# Side-chain swaps in a minibinder against a Micrarchaeota acylphosphatase

Target, acylphosphatase from Candidatus Micrarchaeota (possibly one domain of the protein): MVFAIHIQVFGAVQGVFFRANTQAMASKLNLVGWVTNKKDGSVEILAEGSRSSLEKLLEWCYHGPENAHVKELEFAWVEPKNNSKEFSVIR

Starting minibinder, 64 residues: QRLYLRIRFRVDDASVDEALDELRSIARRAPLPPDQVESAREEILARASRPGTPSYISLEFATR

The target site comprised strand residues H6, F10 and H69 through W77, together with helical residues R51, E55, E59, Y62 and H63. All structures and binding outcomes described here were computed rather than measured.

Each variant was made from, and compared with, the best design so far, called the baseline. The first baseline was the starting design, which could not be placed reliably on the target.

## 1. R8->V, Y56->I

Binder R8 (strand 1) and Y56 (strand 2), neither with assignable contacts, became branched aliphatic residues. The variant was classified as affinity-reducing in the prediction. Its placement remained uncertain, leaving no structural explanation.

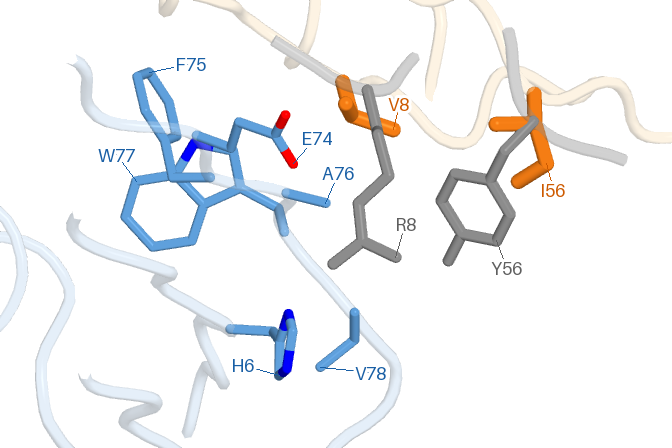
R8->V and Y56->I near target H6 and E74 through V78, with old side chains gray, new ones orange and target residues blue. Here and below, any dashes link polar atoms that lie close in one sampled model; the text counts only contacts that most of the models share.

## 2. L5->M, R6->E, E22->D, Y56->F

A charge reversal at binder R6 accompanied conservative swaps in both strands and helix 1, all at positions without known partners. Carrying these, the binder was expected to bind more weakly than the baseline. No dependable binding mode emerged.

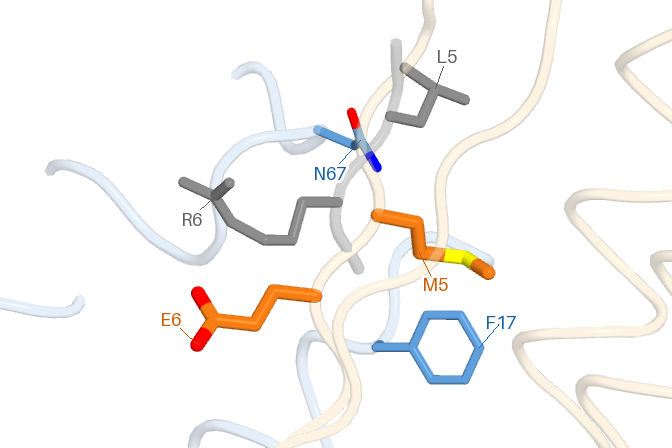
R6->E and L5->M near target F17 and N67, with the old binder overlaid on the new pose.

## 3. I7->L, Y56->E

In the still unplaced binder, I7 became its isomer and aromatic Y56 became acidic. The pair was predicted to weaken binding. The complex stayed unresolved, and neither swap could be singled out.

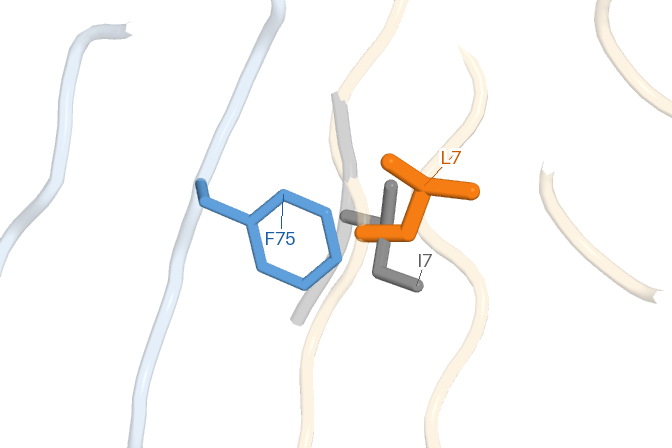
I7->L near target F75.

## 4. R6->Q, R29->M

Two binder arginines with undefined contacts, in strand 1 and helix 1, became neutral. The computed binding call was a loss. Removing positive charge may be unhelpful at a glutamate-rich site, but no reliable geometry supported that inference.

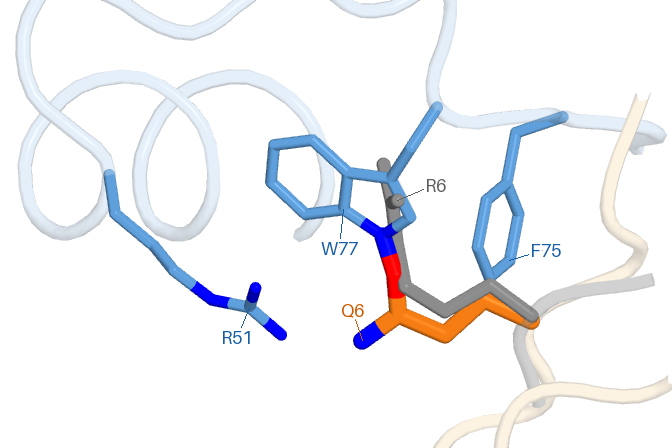
R6->Q near target R51, F75 and W77, with the old binder overlaid on the new pose.

## 5. R8->Q, Y56->H

Binder R8 and Y56, still without defined partners, received smaller polar side chains. The predicted classification was roughly affinity-neutral. Docking remained uncertain, and the starting design was retained.

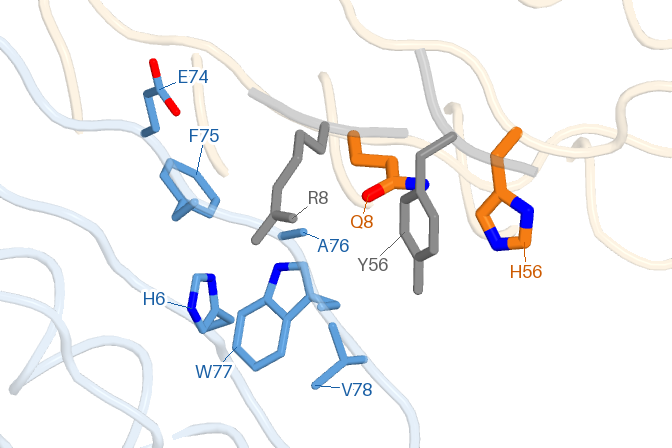
R8->Q and Y56->H near target H6 and E74 through V78.

## 6. L5->V, R29->Q

Binder L5 was shortened and R29 neutralized; neither had established contacts. With these swaps, the design was modelled as a weaker binder than the baseline. There was again no trustworthy interface to interpret.

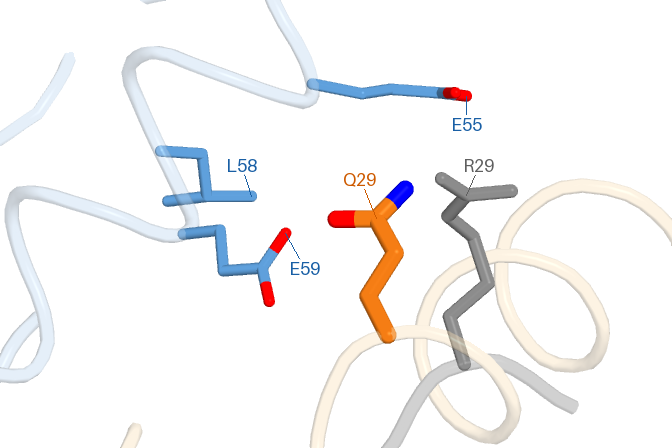
R29->Q near target E55, L58 and E59.

## 7. P31->G, S58->R

Binder loop residue P31 became flexible glycine, and S58 in strand 2 became cationic. Their previous contacts were unknown. In the screen, the pair was predicted to strengthen binding, and it was carried forward.

A well-defined complex appeared, with binder R58 lying against target E74 in a salt bridge. G31 made no persistent contact. Charge pairing plausibly helped position the binder, although altered loop flexibility could also have contributed.

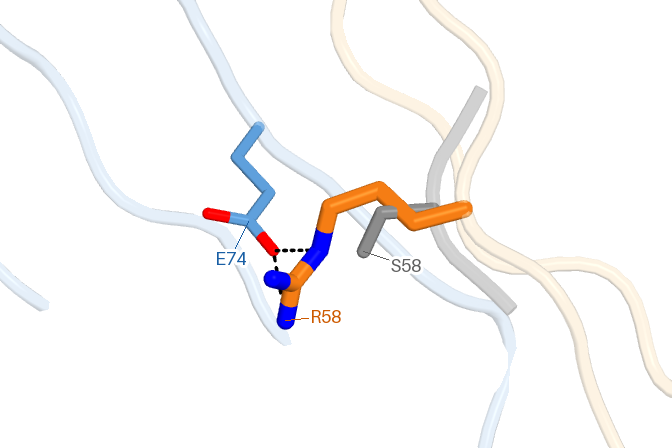
S58->R near target E74.

## 8. Y4->K, R6->E, I26->F, R29->E

Binder Y4 had formed backbone hydrogen bonds with target K71 and L73, and binder R6 with target L73 and F75, pairing the two strands. R6 also formed salt bridges with target E72 and E74. In binder helix 1, I26 touched target F75, while R29 paired with target E55 and E59.

The computed call was a large loss, and the defined binding mode disappeared. Two new carboxylates facing acidic partners probably caused repulsion, though the other swaps may have shared responsibility.

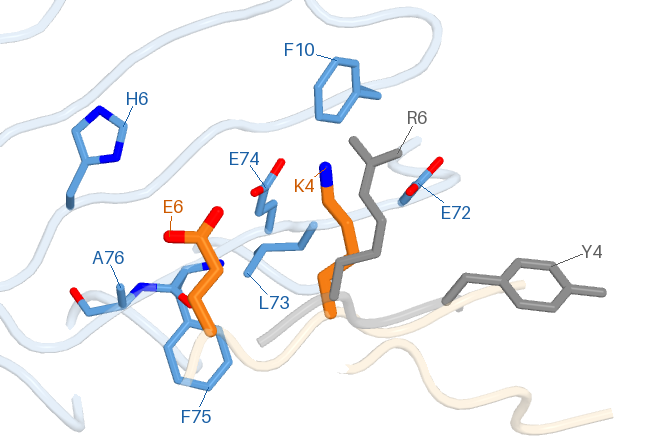
R6->E and Y4->K near target E72 through A76, with the variant overlaid on the earlier pose.

## 9. V11->P, E22->Q

Binder loop residue V11 had no regular partner, whereas E22 rested against target W77. The variant was predicted to be affinity-enhancing and became the baseline.

Q22 now met target F75, while P11 stayed off the interface. Binder L5, E18 and F61 gained packing against target F75, W77 and Y62, respectively, although salt bridges from binder R29 to target E55 and binder R58 to target E74 were lost. A neutral amide may be easier to bury beside these aromatic rings than a carboxylate, but its effect was not isolated.

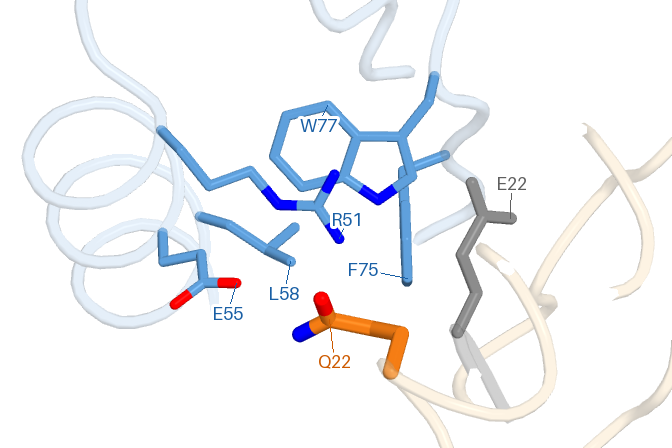
E22->Q near target R51, F75 and W77.

## 10. Q22->S, S25->R, R50->E, S55->G

Of these binder residues, only Q22 had consistently touched the target, at F75. Carrying all four swaps, the binder was expected to bind more strongly than the baseline, which it replaced.

S22 kept that contact and added a hydrogen bond to target W77. Binder R25 paired with target E55 despite approaching the like-charged target R51, which gained a salt bridge to binder D21. A small hydroxyl side chain may fit the aromatic patch well, though credit could not be apportioned.

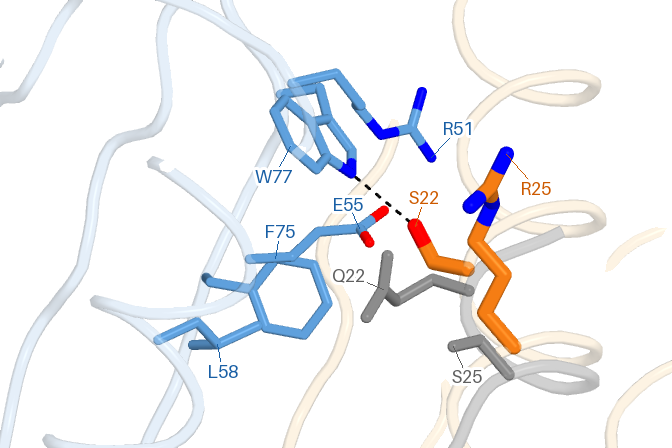
Q22->S and S25->R near target R51, E55, F75 and W77.

## 11. I7->T, S22->D

Binder I7 and S22 had both contacted target F75, with S22 also hydrogen bonding to target W77. The swaps were predicted to weaken binding greatly. The variant could not be placed reliably, probably because a polar group and a charge are costly to bury against a phenyl ring.

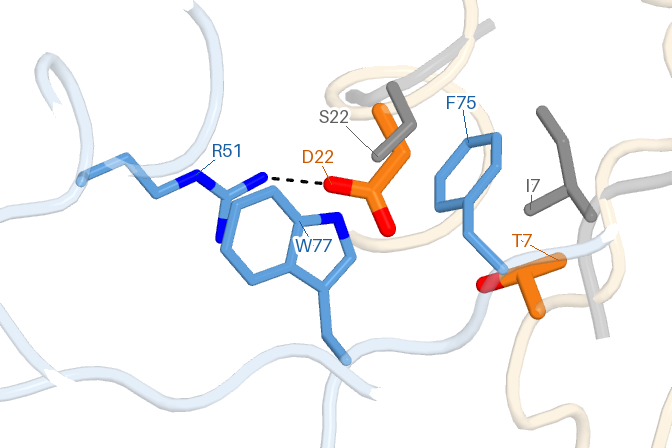
S22->D and I7->T near target R51, F75 and W77.

## 12. L3->E, Y4->R, R8->K, F61->Y

Binder L3 had nestled against target Y62, V70 and E72, binder Y4 against target E72, and binder F61 against target Y62. Binder R8 had paired with target E74, touched target A76, and hydrogen bonded to target H6 and the F75 backbone.

The predicted binding call was a large loss, and no clear pose remained. Placing a charge in the greasy surroundings of L3 was one plausible cause, and losing arginine's hydrogen-bonding geometry was another.

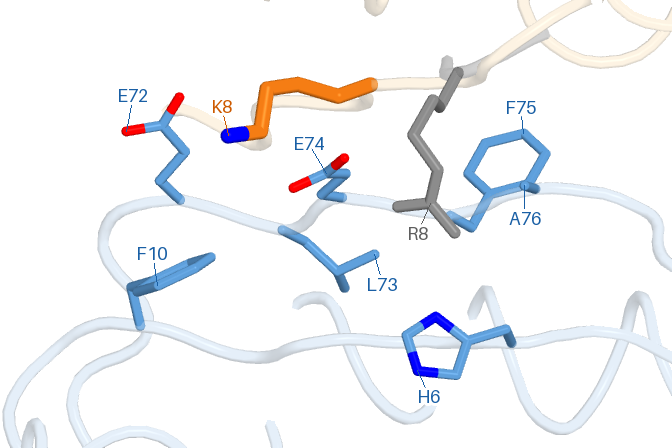
R8->K near target H6 and E72 through A76, with the variant overlaid on the earlier pose.

## 13. R10->Y, R25->A

Binder loop residue R10 had only grazed target W77, while R25 paired with target E55 near target R51. The computed classification was approximately affinity-neutral, and the baseline was kept.

Neither replacement held a contact. Binder R8 also lost packing with target E74, and binder R58 its salt bridge to target E72. R25 appeared dispensable, perhaps because nearby repulsion offset its attraction.

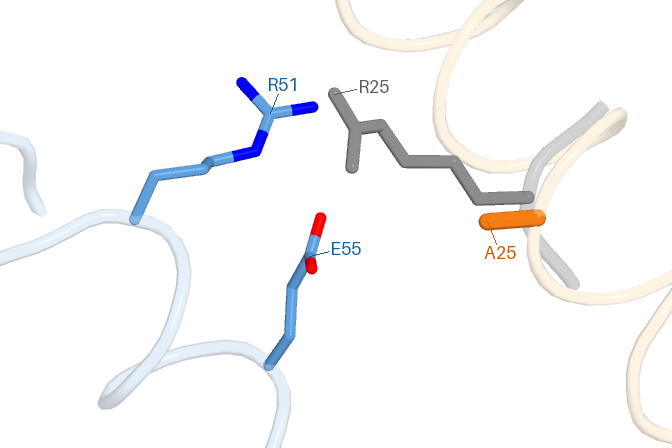
R25->A near target R51 and E55.

## 14. E42->R, S49->A

Both residues lay in binder helix 2, without lasting target contacts. With these swaps, the design was modelled as a far weaker binder than the baseline.

The new side chains also stayed clear of the target. Binder L3 and R6 lost packing with target E72, and binder L5 with target Y62, while binder R25, I26 and A30 gained packing along the target helix. This suggested a shift in seating, but the contacts did not explain so large an effect.

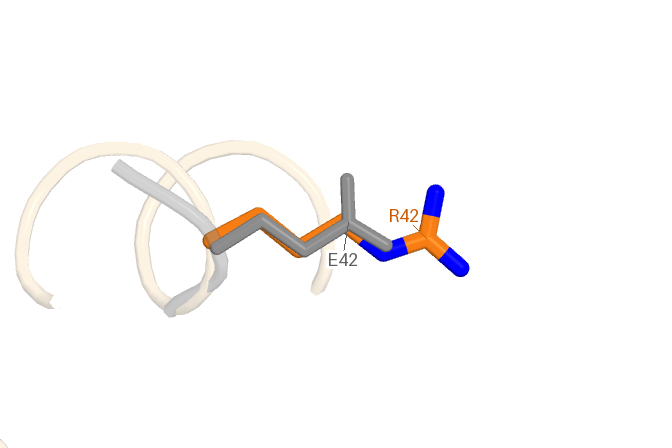
E42->R, with the old binder overlaid on the new pose and no target residue close enough to draw.

## 15. L3->V, R6->N

Binder L3 had contacted target Y62, V70 and E72, while R6 joined the strand pairing and bridged target E72 and E74. Shortening both was predicted to weaken binding markedly. Placement became uncertain. Valine may have lacked the necessary reach, and asparagine could not replace the salt bridges.

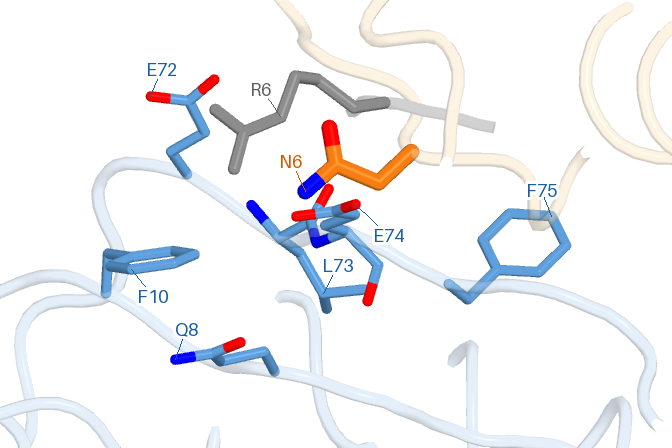
R6->N near target E72 through F75, with the variant overlaid on the earlier pose.

## 16. L3->E, E18->F

Binder L3 had occupied the patch around target Y62 and V70, and E18 in helix 1 had paired with target R51 and touched target W77. The computed call was a large loss.

The binder adopted a different pose, with E3 just brushing target H69 and F18 lying against target E55, L58, E59 and Y62. Losing one hydrophobic anchor while adding another elsewhere may have displaced it.

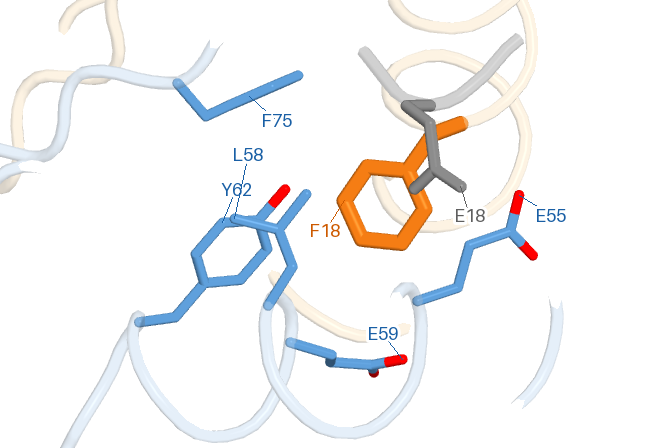
E18->F near target E55, L58, E59 and Y62, with the old binder overlaid on the new pose.

## 17. R2->M, I7->L, R8->A, E18->D

Binder R2 had skimmed target K71, and I7 had rested on target F75. Binder R8 had engaged target H6 and E74 through A76, and binder E18 target R51 and W77.

The variant was predicted to be strongly affinity-reducing and had no reliable placement. Removing the R8 side chain was a likely contributor, although the subtler swaps could also have disturbed the fit.

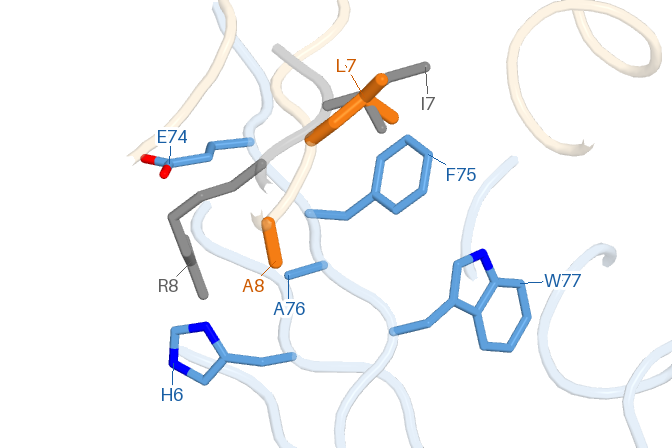
R8->A and I7->L near target H6 and E74 through W77, with the variant overlaid on the earlier pose.

## 18. D35->E, I57->V

Neither binder D35 (helix 2) nor I57 (strand 2) had maintained a target contact. Carrying these conservative swaps, the binder was expected to bind more strongly and became the baseline.

Both positions remained outside the interface. Binder L3 gained packing with target L73, and binder E18 lost its salt bridge to target R51. A small adjustment within the binder was possible, but the contacts gave no clear explanation.

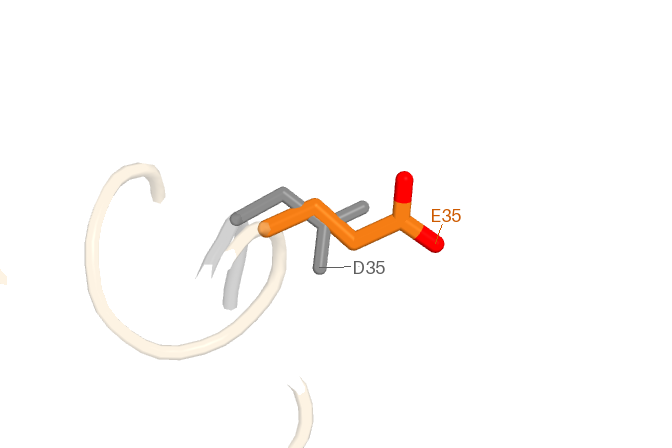
D35->E, with no target residue close enough to draw.

## 19. L3->V, S22->A, E50->R, T63->D

Binder L3 had contacted target Y62, V70, E72 and L73, and binder S22 target F75 and W77. In the binder's loops, T63 touched target H63 and E50 had no regular partner.

The swaps were predicted to weaken binding greatly, and the complex became ill-defined. Trimming L3 and removing the S22 hydroxyl may have loosened two separate anchors, though the charge changes could not be excluded.

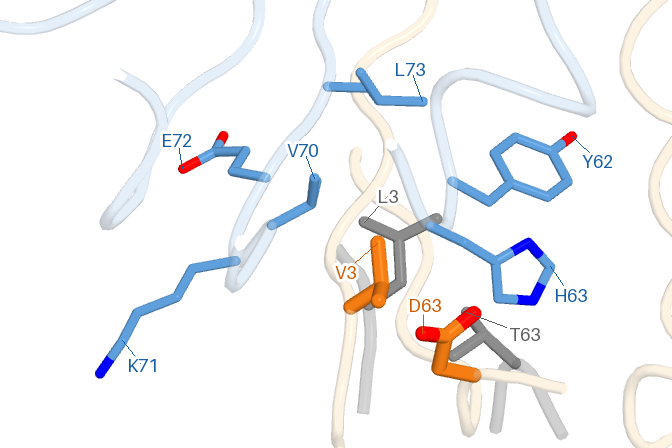
L3->V and T63->D near target Y62, H63 and V70 through L73.

## The resulting design and the target's preferences

Variant 18 was the best overall, with a confidently modelled interface and far better predicted binding than the start. It carried V11->P, E22->S (by way of Q), S25->R, P31->G, D35->E, R50->E, S55->G, I57->V and S58->R.

Final sequence: QRLYLRIRFRPDDASVDEALDSLRRIARRAGLPPEQVESAREEILARASEPGTPGYVRLEFATR

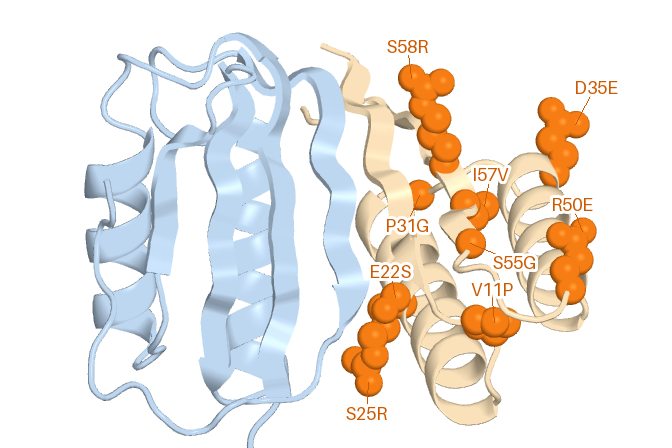
The whole final complex, with the target pale blue, the binder pale orange and side chains differing from the start as orange spheres.

The predictions favored a binder strand whose backbone, at positions 4, 6 and 8, paired with target K71, L73 and F75. One face was hydrophobic, with binder L3, L5 and I7 covering target Y62, V70, L73 and F75, assisted by binder I26 and F61. The other was cationic, with binder R6, R8 and R58 meeting target E72 and E74.

In binder helix 1, the favored arrangement placed a small, neutral hydrogen-bonding residue at position 22 beside target F75 and W77. Binder D21 and R29 complemented target R51 and E59, whereas binder R25 seemed optional.

Because swaps always came in groups, these preferences remained inferences. The predictions disfavored variants that shortened or charged binder L3, replaced R6 or R8 once the interface had formed, or put a polar residue at binder position 7 or an acid at 22 or 29. They also cautioned against treating positions outside the interface as free to change.